# Mutations in a nanobody designed against a MaoC-like domain-containing protein

Target, a MaoC-like domain-containing protein from Hyphomicrobiales: MSGAQTDLPVWVFDDFSPGQPLGNFAITLDDAHLDNWTAIYGERKSNESVPAGMLVAAMMEAYLNAAQPRPPGNIHASQKLVFGRSVKAGDKLEAQVSCLSKERRKERGWVTFGVVLSVEGQDVLNGEIRTIWAR

Starting nanobody, numbered sequentially along the chain: QVQLVESGGGLVQAGGSLRLSCAASGYTFSNNVMGWFRQAPGKEREGVAAMRLGFGRALYADSVKGRFTISRDKGKNTVYLQMDSLKPEDTATYYCAALVFISLLKQELQWGQGTQVTVSS

A model of the two together, with the target as the first chain:
């Protein structure tokens, strides 16, 4: 009864260390991804770079795949985004996720994650995701 | 569909060692988490160890830290649980489990039939 279907150990606040790498992920945004985006949002300039919203979605995918398994109840408190070079369809994105910092404040466990998206070693998006970790 | 088959259980004296194996067949992603949980008679299920396939970070229950080690065979869908310094309290049925990500927000836990570990004093 207790512990239901989450009976594997999960990442807790104490498992994080500032500076710690949490995962590397390869992501390709091909024409099919772009066609899906256009079908939903209806805006795409011909021969242009990948929309910023798709880059943010890729950042979130990398972040959500890092530090697993996760406890339920984590809170996404805020984010900061700095965009770099543009990306074209077919470019190979690499996402690097790390723990940037953690701080226990008023009995809340704050963890800040960094996600760097790059193409050929050049920054595409630097994201910081500030969270309250549930355990 | 992932199928999980545990092996390596048995009877061992306190202080001894066992190595459990879990072969996963069917379908796997490098993003999957695999691990072990156990259940003794009359007790609740307890998570023991977990690791992310493809990235290697391992998590352990406090009750087994320093004694148990989870590992993976490179290039194969097999995880191991090395159990050292076994105690009678480690007696349980051990289940291999996989947390399979169907999508970013949807995941399923799957597990095998279990293998018995008995630690005599």
């Amino acid at each position: 009864m207790s512990g239901a279907q989450t009976d594997l150990p999960v990442w807790v606040f104490d498992d994080f260390s500032p500076g710690q790498p949490l995962g590397n992920f390869a992501i390709t945004l091909d024409d099919a991804h772009l066609d899906n985006w256009t079908a939903i949002y209806g805006e795409r300039k011909s021969n242009e770079s990948v929309p910023a919203g798709m880059l943010v979605a890729a950042m979130m995918e990398a972040y959500l795949n890092a530090a697993q398994p996760r406890p339920p109840g984590n809170i996404h408190a805020s984010q900061k985004l700095v965009f770099g070079r543009s990306v074209k369809a077919g470019d190979k994105l690499e996402a690097q996720v790390s723990c940037l910092s953690k701080e226990r404040r008023k009995e809340r466990g704050w963890v800040t994650f960094g996600v760097v998206l790059s193409v050929e070693g050049q920054d595409v998006l630097n994201g910081e995701i500030r969270t309250i970790w549930a355990r | 569909q992932v199928q999980l088959v545990e092996s390596g259980g048995g009877l061992v004296q306190a202080g001894g060692s066992l190595r459990l194996s879990c072969a996963a067949s069917g379908y796997t992603f490098s993003n999957n988490v695999m691990g072990w949980f156990r259940q003794a008679p009359g007790k609740e299920r307890e998570g023991v160890a977990a690791m992310r396939l493809g990235f290697g970070r391992a998590l352990y229950a406090d009750s087994v830290k320093g004694r148990f080690t989870i590992s993976r065979d490179k290039g194969k869908n097999t995880v191991y649980l090395q159990m050292d310094s076994l105690k009678p309290e480690d007696t349980a049925t051990y289940y291999c489990a996989a947390l399979v990500f169907i999508s970013l927000l949807k995941q399923e836990l799957q597990w095998g039939q279990g293998t018995q570990v008995t630690v005599s004093s």

All structures and binding effects below were predicted by computation, and none is an experimental finding.

## 1. Leu59Met/Leu104Phe

The first parent, or best design so far, was the starting nanobody. Its Leu59 (CDR2) lay against target Pro9, Val10 and Trp11, and its Leu104 (CDR3) against target Glu61. Under Leu59Met/Leu104Phe, predicted binding was far worse, and the parent was kept. The candidate could not be placed reliably on the target. Both substitutions were hydrophobic, suggesting that shape also mattered at one or both sites.

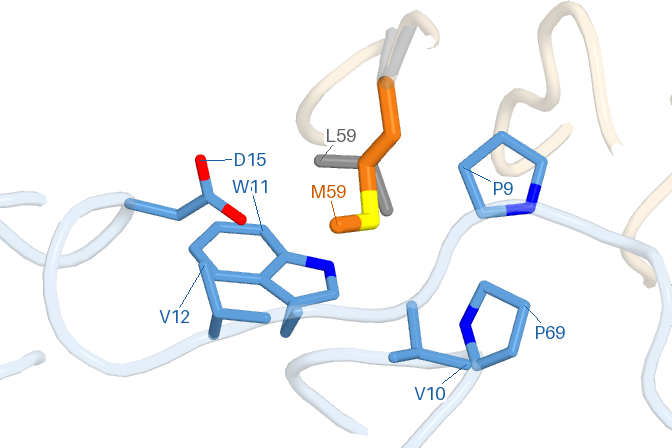
Leu59Met near target Pro9, Val10 and Trp11, overlaid on the parent's pose, with the old side chain gray, the new one orange and target residues blue. The close-ups each come from a single predicted structure, whose polar contacts are dashed; the text counts only contacts that most of the models share.

## 2. Gly35Met/Leu104His

Gly35 (CDR1) only grazed target Leu8, while Leu104 contacted target Glu61. Predicted affinity after Gly35Met/Leu104His was reduced, so neither mutation was adopted. No dependable binding geometry emerged. Methionine may have crowded a space suited to glycine, or histidine may have replaced leucine's nonpolar surface poorly.

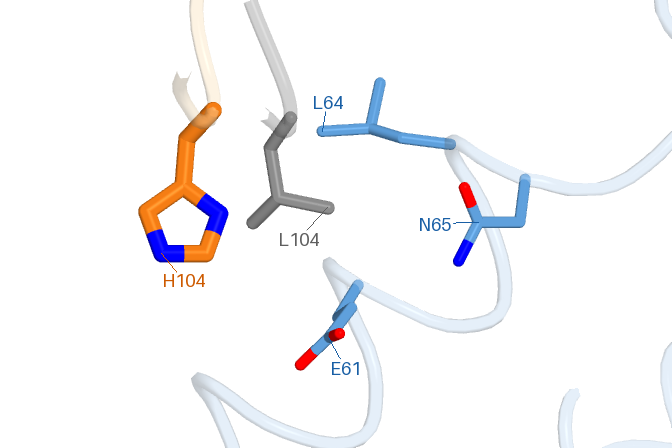
Leu104His beside target Glu61, Leu64 and Asn65.

## 3. Asn31Tyr/Gly35Asp

Both CDR1 positions had marginal contacts, Asn31 with target Phe25 and Asn65, and Gly35 with target Leu8. In the Asn31Tyr/Gly35Asp variant, the modelled interaction was strongly disfavoured, and the parent stood. The complex was too uncertain to assign contacts. Burying a charge near Leu8 could have been costly, although the tyrosine may also have contributed.

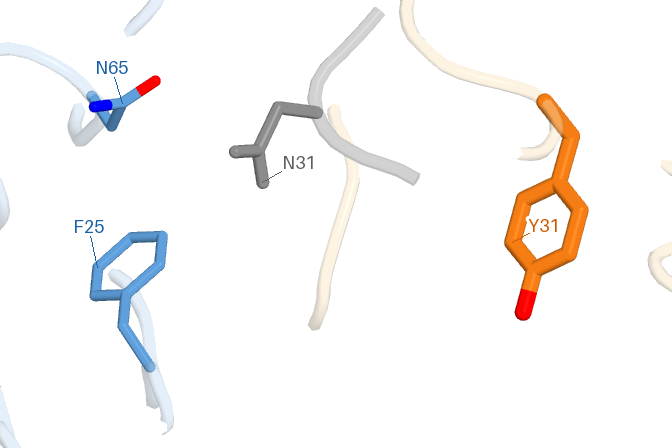
Asn31Tyr near target Phe25 and Asn65, overlaid on the parent's pose.

## 4. Asn31Leu/Leu104Ser

Asn31 brushed target Phe25 and Asn65, and Leu104 rested on target Glu61. The computed consequence of Asn31Leu/Leu104Ser was that binding worsened, and the pair was dropped. The candidate's orientation remained unresolved. Serine probably offered too little surface to replace leucine, but its effect was not separated from that at position 31.

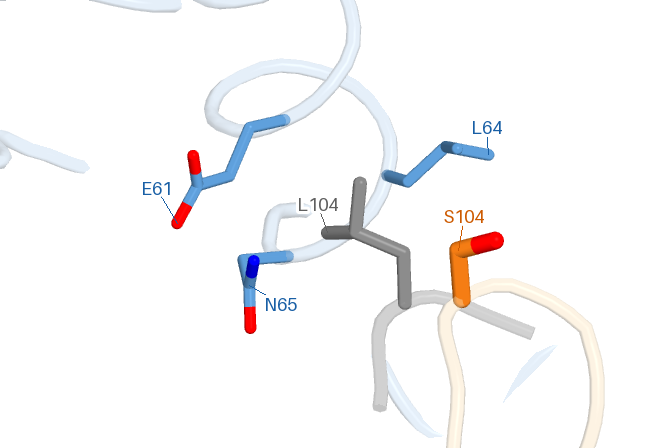
Leu104Ser with target Glu61, Leu64 and Asn65.

## 5. Ala97Pro/Leu104Ser

The serine substitution, again removing the leucine next to target Glu61, was paired with proline at Ala97 (CDR3), which lightly touched target Leu8. Versus the parent, Ala97Pro/Leu104Ser was predicted to bind worse and was discarded. It too lacked a reliable pose. The shared serine was a plausible cause, though proline could also have distorted the base of CDR3.

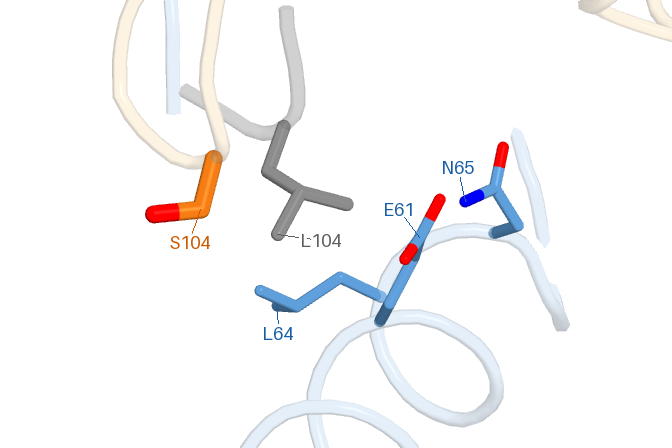
Leu104Ser in this candidate, near target Glu61, Leu64 and Asn65.

## 6. Ala50Pro/Arg57Gln

In CDR2, Ala50 made slight contact with target Leu8 and Pro9. Arg57 lay against target Trp11 and hydrogen-bonded to the backbone of target Asp15. Under Ala50Pro/Arg57Gln, expected binding was much worse, leaving the parent in place. No trustworthy complex was obtained. Glutamine may have covered Trp11 less well, while proline, which lacks a backbone NH, may have disturbed the strand leading into CDR2.

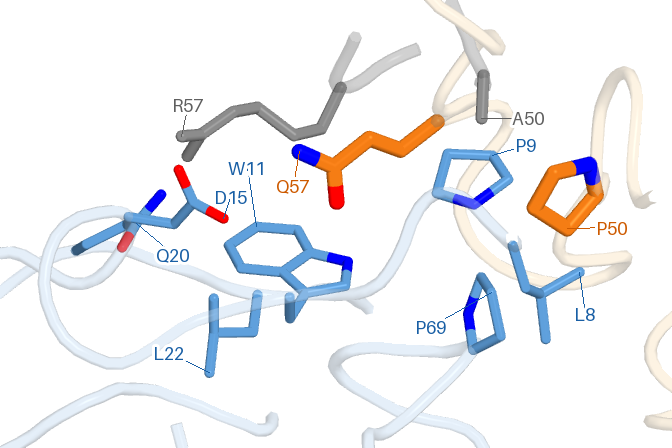
Arg57Gln and Ala50Pro near target Leu8, Pro9, Trp11 and Asp15.

## 7. Val33Met/Leu99Gln

Val33 (CDR1) contacted target Gln68 and Pro69, and Leu99 (CDR3) also met Pro69. Computed affinity after Val33Met/Leu99Gln was sharply reduced, and the candidate was set aside. Its placement was uncertain. A proline ring offers mainly nonpolar surface, so a longer side chain at 33 or a polar one at 99 may have spoiled the fit.

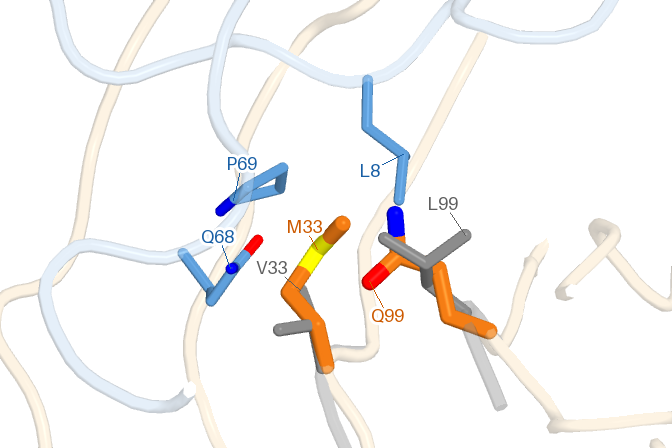
Val33Met and Leu99Gln around target Gln68 and Pro69, overlaid on the parent's pose.

## 8. Asn31Gly/Phe55Ala

Asn31 sat at the fringe of target Phe25 and Asn65, while Phe55 (CDR2) covered target Leu22 and Gly23. In the Asn31Gly/Phe55Ala variant, the predicted interaction was heavily disfavoured, so the parent remained. New contacts could not be established. Alanine probably left Leu22 without a sizeable hydrophobic partner, and glycine may have loosened CDR1.

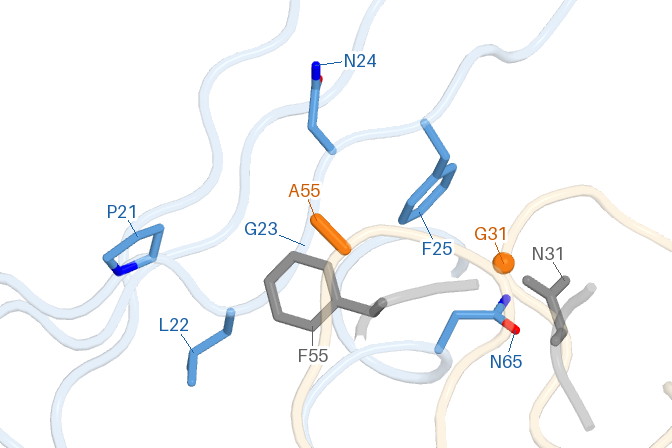
Phe55Ala and Asn31Gly near target Leu22, Gly23, Phe25 and Asn65.

## 9. Phe55Ser/Phe101Tyr

Phe55 lay over target Leu22 and Gly23, and Phe101 (CDR3) against target Gln68. With Phe55Ser/Phe101Tyr, modelled binding worsened greatly, and the pair was rejected. No credible arrangement of the chains was found. Serine was the likelier cause, since it removed a hydrophobic ring whereas tyrosine only added a hydroxyl.

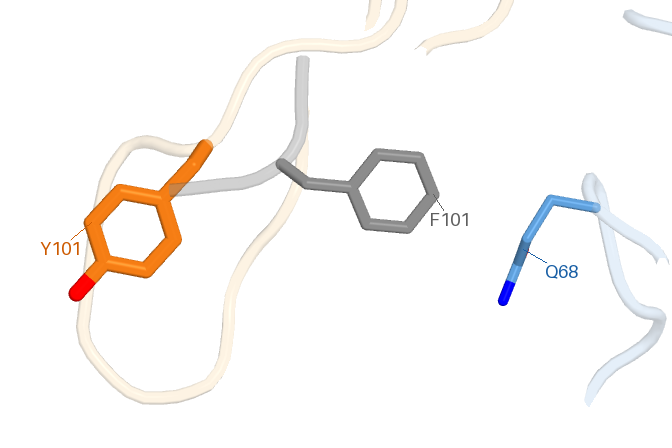
Phe101Tyr beside target Gln68, overlaid on the parent's pose.

## 10. Leu59Trp/Phe101Leu

Leu59 fitted against target Pro9, Val10 and Trp11, while Phe101 met target Gln68. Versus the parent, Leu59Trp/Phe101Leu was predicted to bind far worse and was not kept. Its binding mode was undetermined. Together with the earlier methionine, the tryptophan hinted that position 59 suited leucine's compact, branched shape, but losing the ring at 101 could also have mattered.

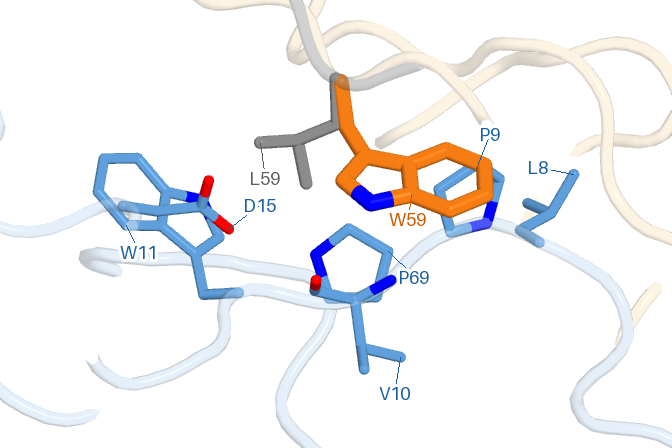
Leu59Trp near target Pro9, Val10 and Trp11, overlaid on the parent's pose.

## 11. Arg52Tyr/Leu104Met

Arg52 (CDR2) contacted target Phe25 and Asn65 and hydrogen-bonded to the Asn65 backbone, while Leu104 adjoined target Glu61. Under Arg52Tyr/Leu104Met, computed binding was far worse, and the parent was retained. The pose could not be defined. A rigid ring may not have fitted where the flexible arginine had, or position 104 may again have suffered from losing leucine.

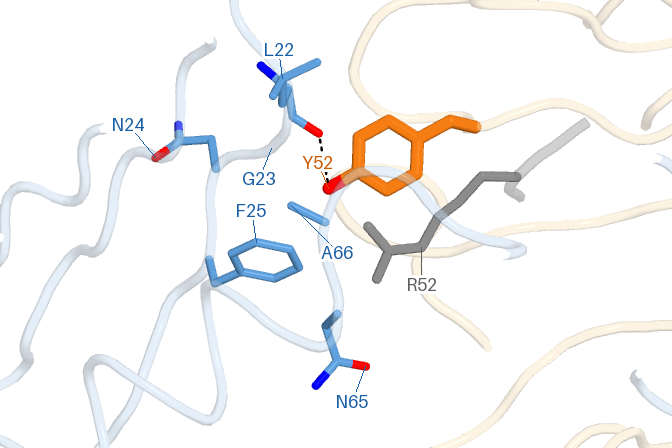
Arg52Tyr among target Leu22, Phe25, Asn65 and Ala66.

## 12. Arg52Gly/Phe55Ala

These mutations truncated Arg52, which engaged target Phe25 and Asn65, and Phe55, which covered target Leu22 and Gly23. Expected affinity after Arg52Gly/Phe55Ala was reduced, so the starting design remained the parent. The candidate had no well-defined position on the target. Removing both large side chains probably stripped CDR2 of useful contact surface.

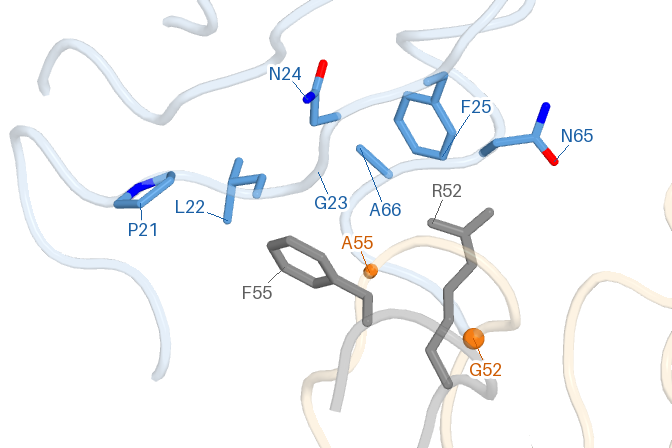
Phe55Ala and Arg52Gly near target Leu22, Gly23, Phe25 and Asn65.

## 13. Arg57Tyr/Gln107Trp

Arg57 contacted target Trp11 and hydrogen-bonded to the target Asp15 backbone, whereas Gln107 (CDR3) only skimmed target Gln68. In the Arg57Tyr/Gln107Trp variant, the predicted interaction was favoured, and this candidate became the parent.

Tyr57 lay against target Trp11, Gln20 and Pro21 and hydrogen-bonded to the Pro21 backbone. Trp107 rested on target Asn65 and Gln68, with a hydrogen bond to Asn65. Both new side chains combined a broad ring with a polar group, which probably suited these partly polar surfaces, although their contributions were not separated. The gain came even though Arg52 lost its packing against target Asn65, as did Phe101 against target Gln68.

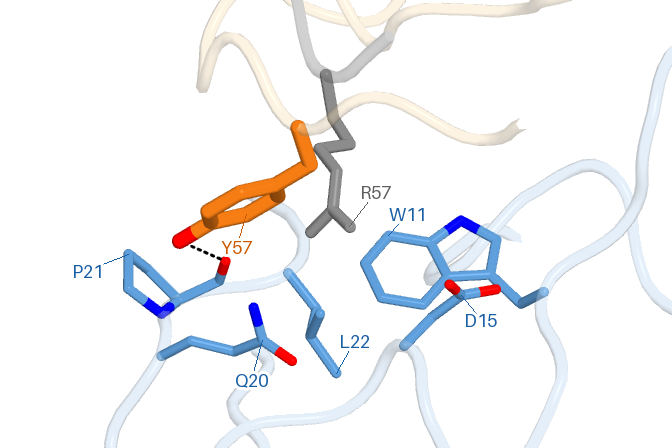
Arg57Tyr with target Trp11, Asp15, Gln20 and Pro21.

## 14. Leu105Thr/Leu109Tyr

In the new parent's CDR3, Leu105 contacted target Leu64 and hydrogen-bonded through its own backbone to target Asn65, while Leu109 touched target Thr6. With Leu105Thr/Leu109Tyr, modelled binding improved, and both mutations were carried forward.

Thr105 made no consistent target contact, and Tyr109 settled against target Leu8. Framework Phe37 also reached Leu8, while Arg52 gained contact with target Trp11 and a hydrogen bond to the target Ala66 backbone. Better aromatic coverage of Leu8, or a small shift of the whole interface, may have outweighed the contacts lost at 105.

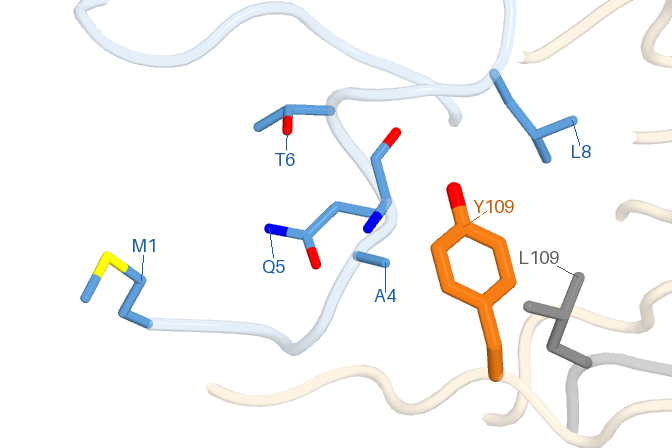
Leu109Tyr near target Gln5, Thr6 and Leu8.

## 15. Leu104Lys/Trp107Tyr

Leu104 now lay against target Glu61 and Leu64. Trp107 covered target Leu64 and Gln68 and hydrogen-bonded to target Asn65. Versus the parent, Leu104Lys/Trp107Tyr was predicted to bind far worse and was discarded.

Lys104 kept the same neighbours but formed no salt bridge with Glu61. Tyr107 lost the tryptophan's contacts and merely brushed target Arg70, while Arg52 disengaged from target Trp11 and Ala66. Loss of the indole's surface and hydrogen bond was a likely cause, though placing a charge beside Leu64 may have added to it.

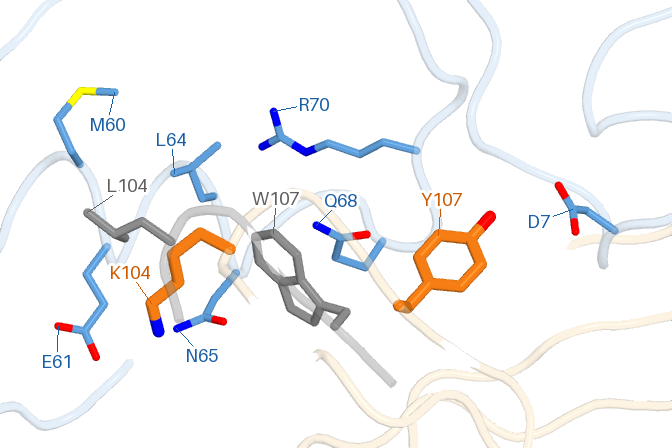
Trp107Tyr and Leu104Lys near target Glu61, Leu64, Asn65, Gln68 and Arg70.

## 16. Phe55Tyr/Tyr57Phe

Phe55 spanned target Pro21 through Asn24. Tyr57 contacted target Trp11, Gln20 and Leu22 and hydrogen-bonded to the target Pro21 backbone. Under Phe55Tyr/Tyr57Phe, which in effect moved a hydroxyl between the rings, computed binding was worse, and the parent was kept.

Tyr55 retained only Pro21, while Phe57 stayed in contact with its neighbours but lost the hydrogen bond. The hydroxyl therefore appeared useful at 57, unwelcome at 55, or both.

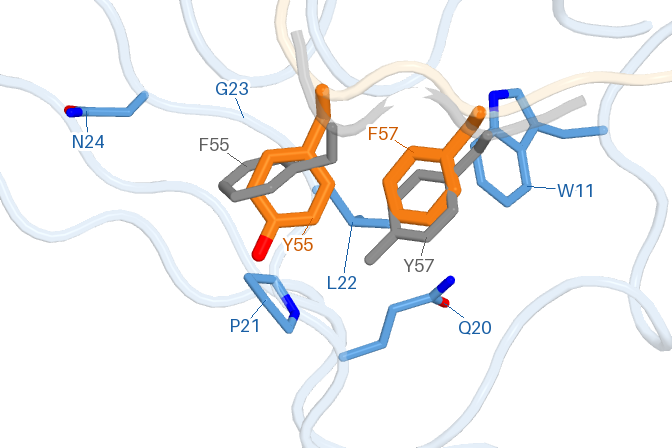
Tyr57Phe and Phe55Tyr near target Trp11, Gln20, Pro21 and Leu22.

## 17. Phe55Ile/Phe101Tyr

Phe55 again started against target Pro21 through Asn24, and Phe101 against target Glu61 and Asn65. Predicted affinity after Phe55Ile/Phe101Tyr was improved, making this candidate the parent.

Ile55 contacted target Trp11 and Leu22, and Tyr101 kept the phenylalanine's partners. Tyr57 traded its hydrogen bond to the target Pro21 backbone for contact and a hydrogen bond with target Asp15. Arg52 lost its bonds to the backbone of target Asn65 and Gln68. A branched hydrophobe may have fitted Trp11 and Leu22 better than a ring. Phe101Tyr had also accompanied Phe55Ser in candidate 9, so the contrast pointed to position 55, although the parents differed.

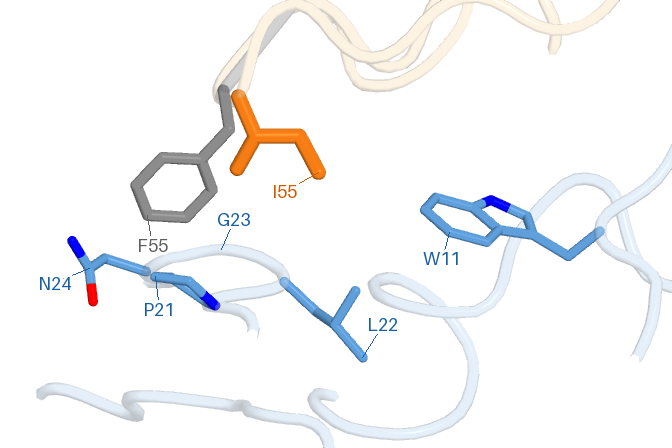
Phe55Ile near target Trp11, Pro21 and Leu22.

## 18. Arg52Ile/Gly54Gln

Arg52 contacted target Trp11 and Ala66 and hydrogen-bonded to the backbone of target Leu22 and Ala66. Gly54 (CDR2) had no persistent target contact. In the Arg52Ile/Gly54Gln variant, the modelled interaction was essentially unaffected, and the parent was retained.

Ile52 kept only Trp11. Gln54 reached target Gly23 and Phe25 and hydrogen-bonded to the target Asn24 backbone, while the binder's Asn32 also met Phe25. These additions may have offset the loss of arginine's hydrogen bonds.

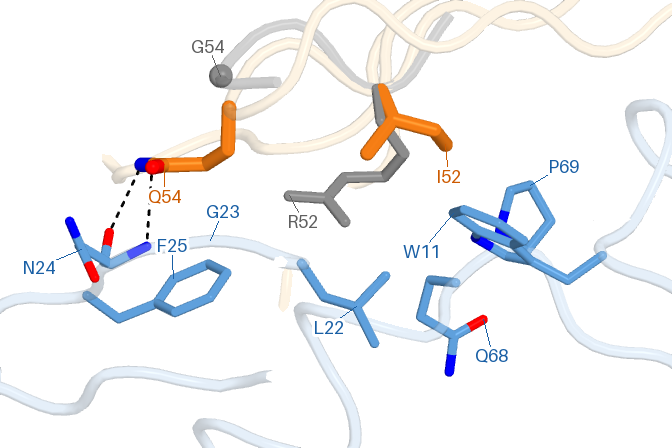
Arg52Ile and Gly54Gln near target Trp11, Gly23, Asn24 and Phe25.

## The best design and the target's preferences

The best design was candidate 17, which carried Phe55Ile/Arg57Tyr/Phe101Tyr/Leu105Thr/Gln107Trp/Leu109Tyr. Its interface was modelled with confidence, and it was predicted to bind far better than the starting nanobody.

Final sequence: QVQLVESGGGLVQAGGSLRLSCAASGYTFSNNVMGWFRQAPGKEREGVAAMRLGIGYALYADSVKGRFTISRDKGKNTVYLQMDSLKPEDTATYYCAALVYISLTKWEYQWGQGTQVTVSS

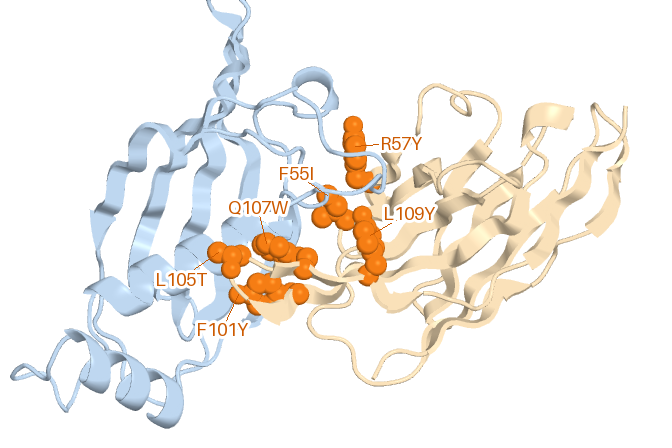
The final complex, with the target pale blue, the binder pale orange and side chains that differ from the start as orange spheres.

The predictions favoured hydrophobic coverage supported by hydrogen bonds, though paired mutations left each single preference an inference. Around target Trp11, they favoured the binder's Leu59, a branched hydrophobe at 55 that also reached target Leu22, and a tyrosine at 57 bonded to target Asp15. Arg52 linked the backbone of target Leu22 and Ala66, but appeared replaceable when Gln54 supplied other contacts.

Along the target helix bearing Glu61, Leu64 and Asn65, the predictions favoured the binder's Leu104, an aromatic residue at 101 and a tryptophan at 107 bonded to Asn65. The binder's Val33 and Leu99 covered the neighbouring target loop at Gln68 and Pro69. Target Leu8 was met by the binder's Phe37, Ala50 and Tyr109, with that tyrosine also hydrogen-bonding to target Asp7 and the Leu8 backbone.

On this evidence, the changes to avoid were replacing the binder's Leu59, Leu104 or Trp107, placing small or polar residues at 55, and removing the hydroxyl at 57. Candidates that replaced Asn31, Val33, Gly35 or Leu99, or put proline at 50 or 97, were also predicted to bind less well.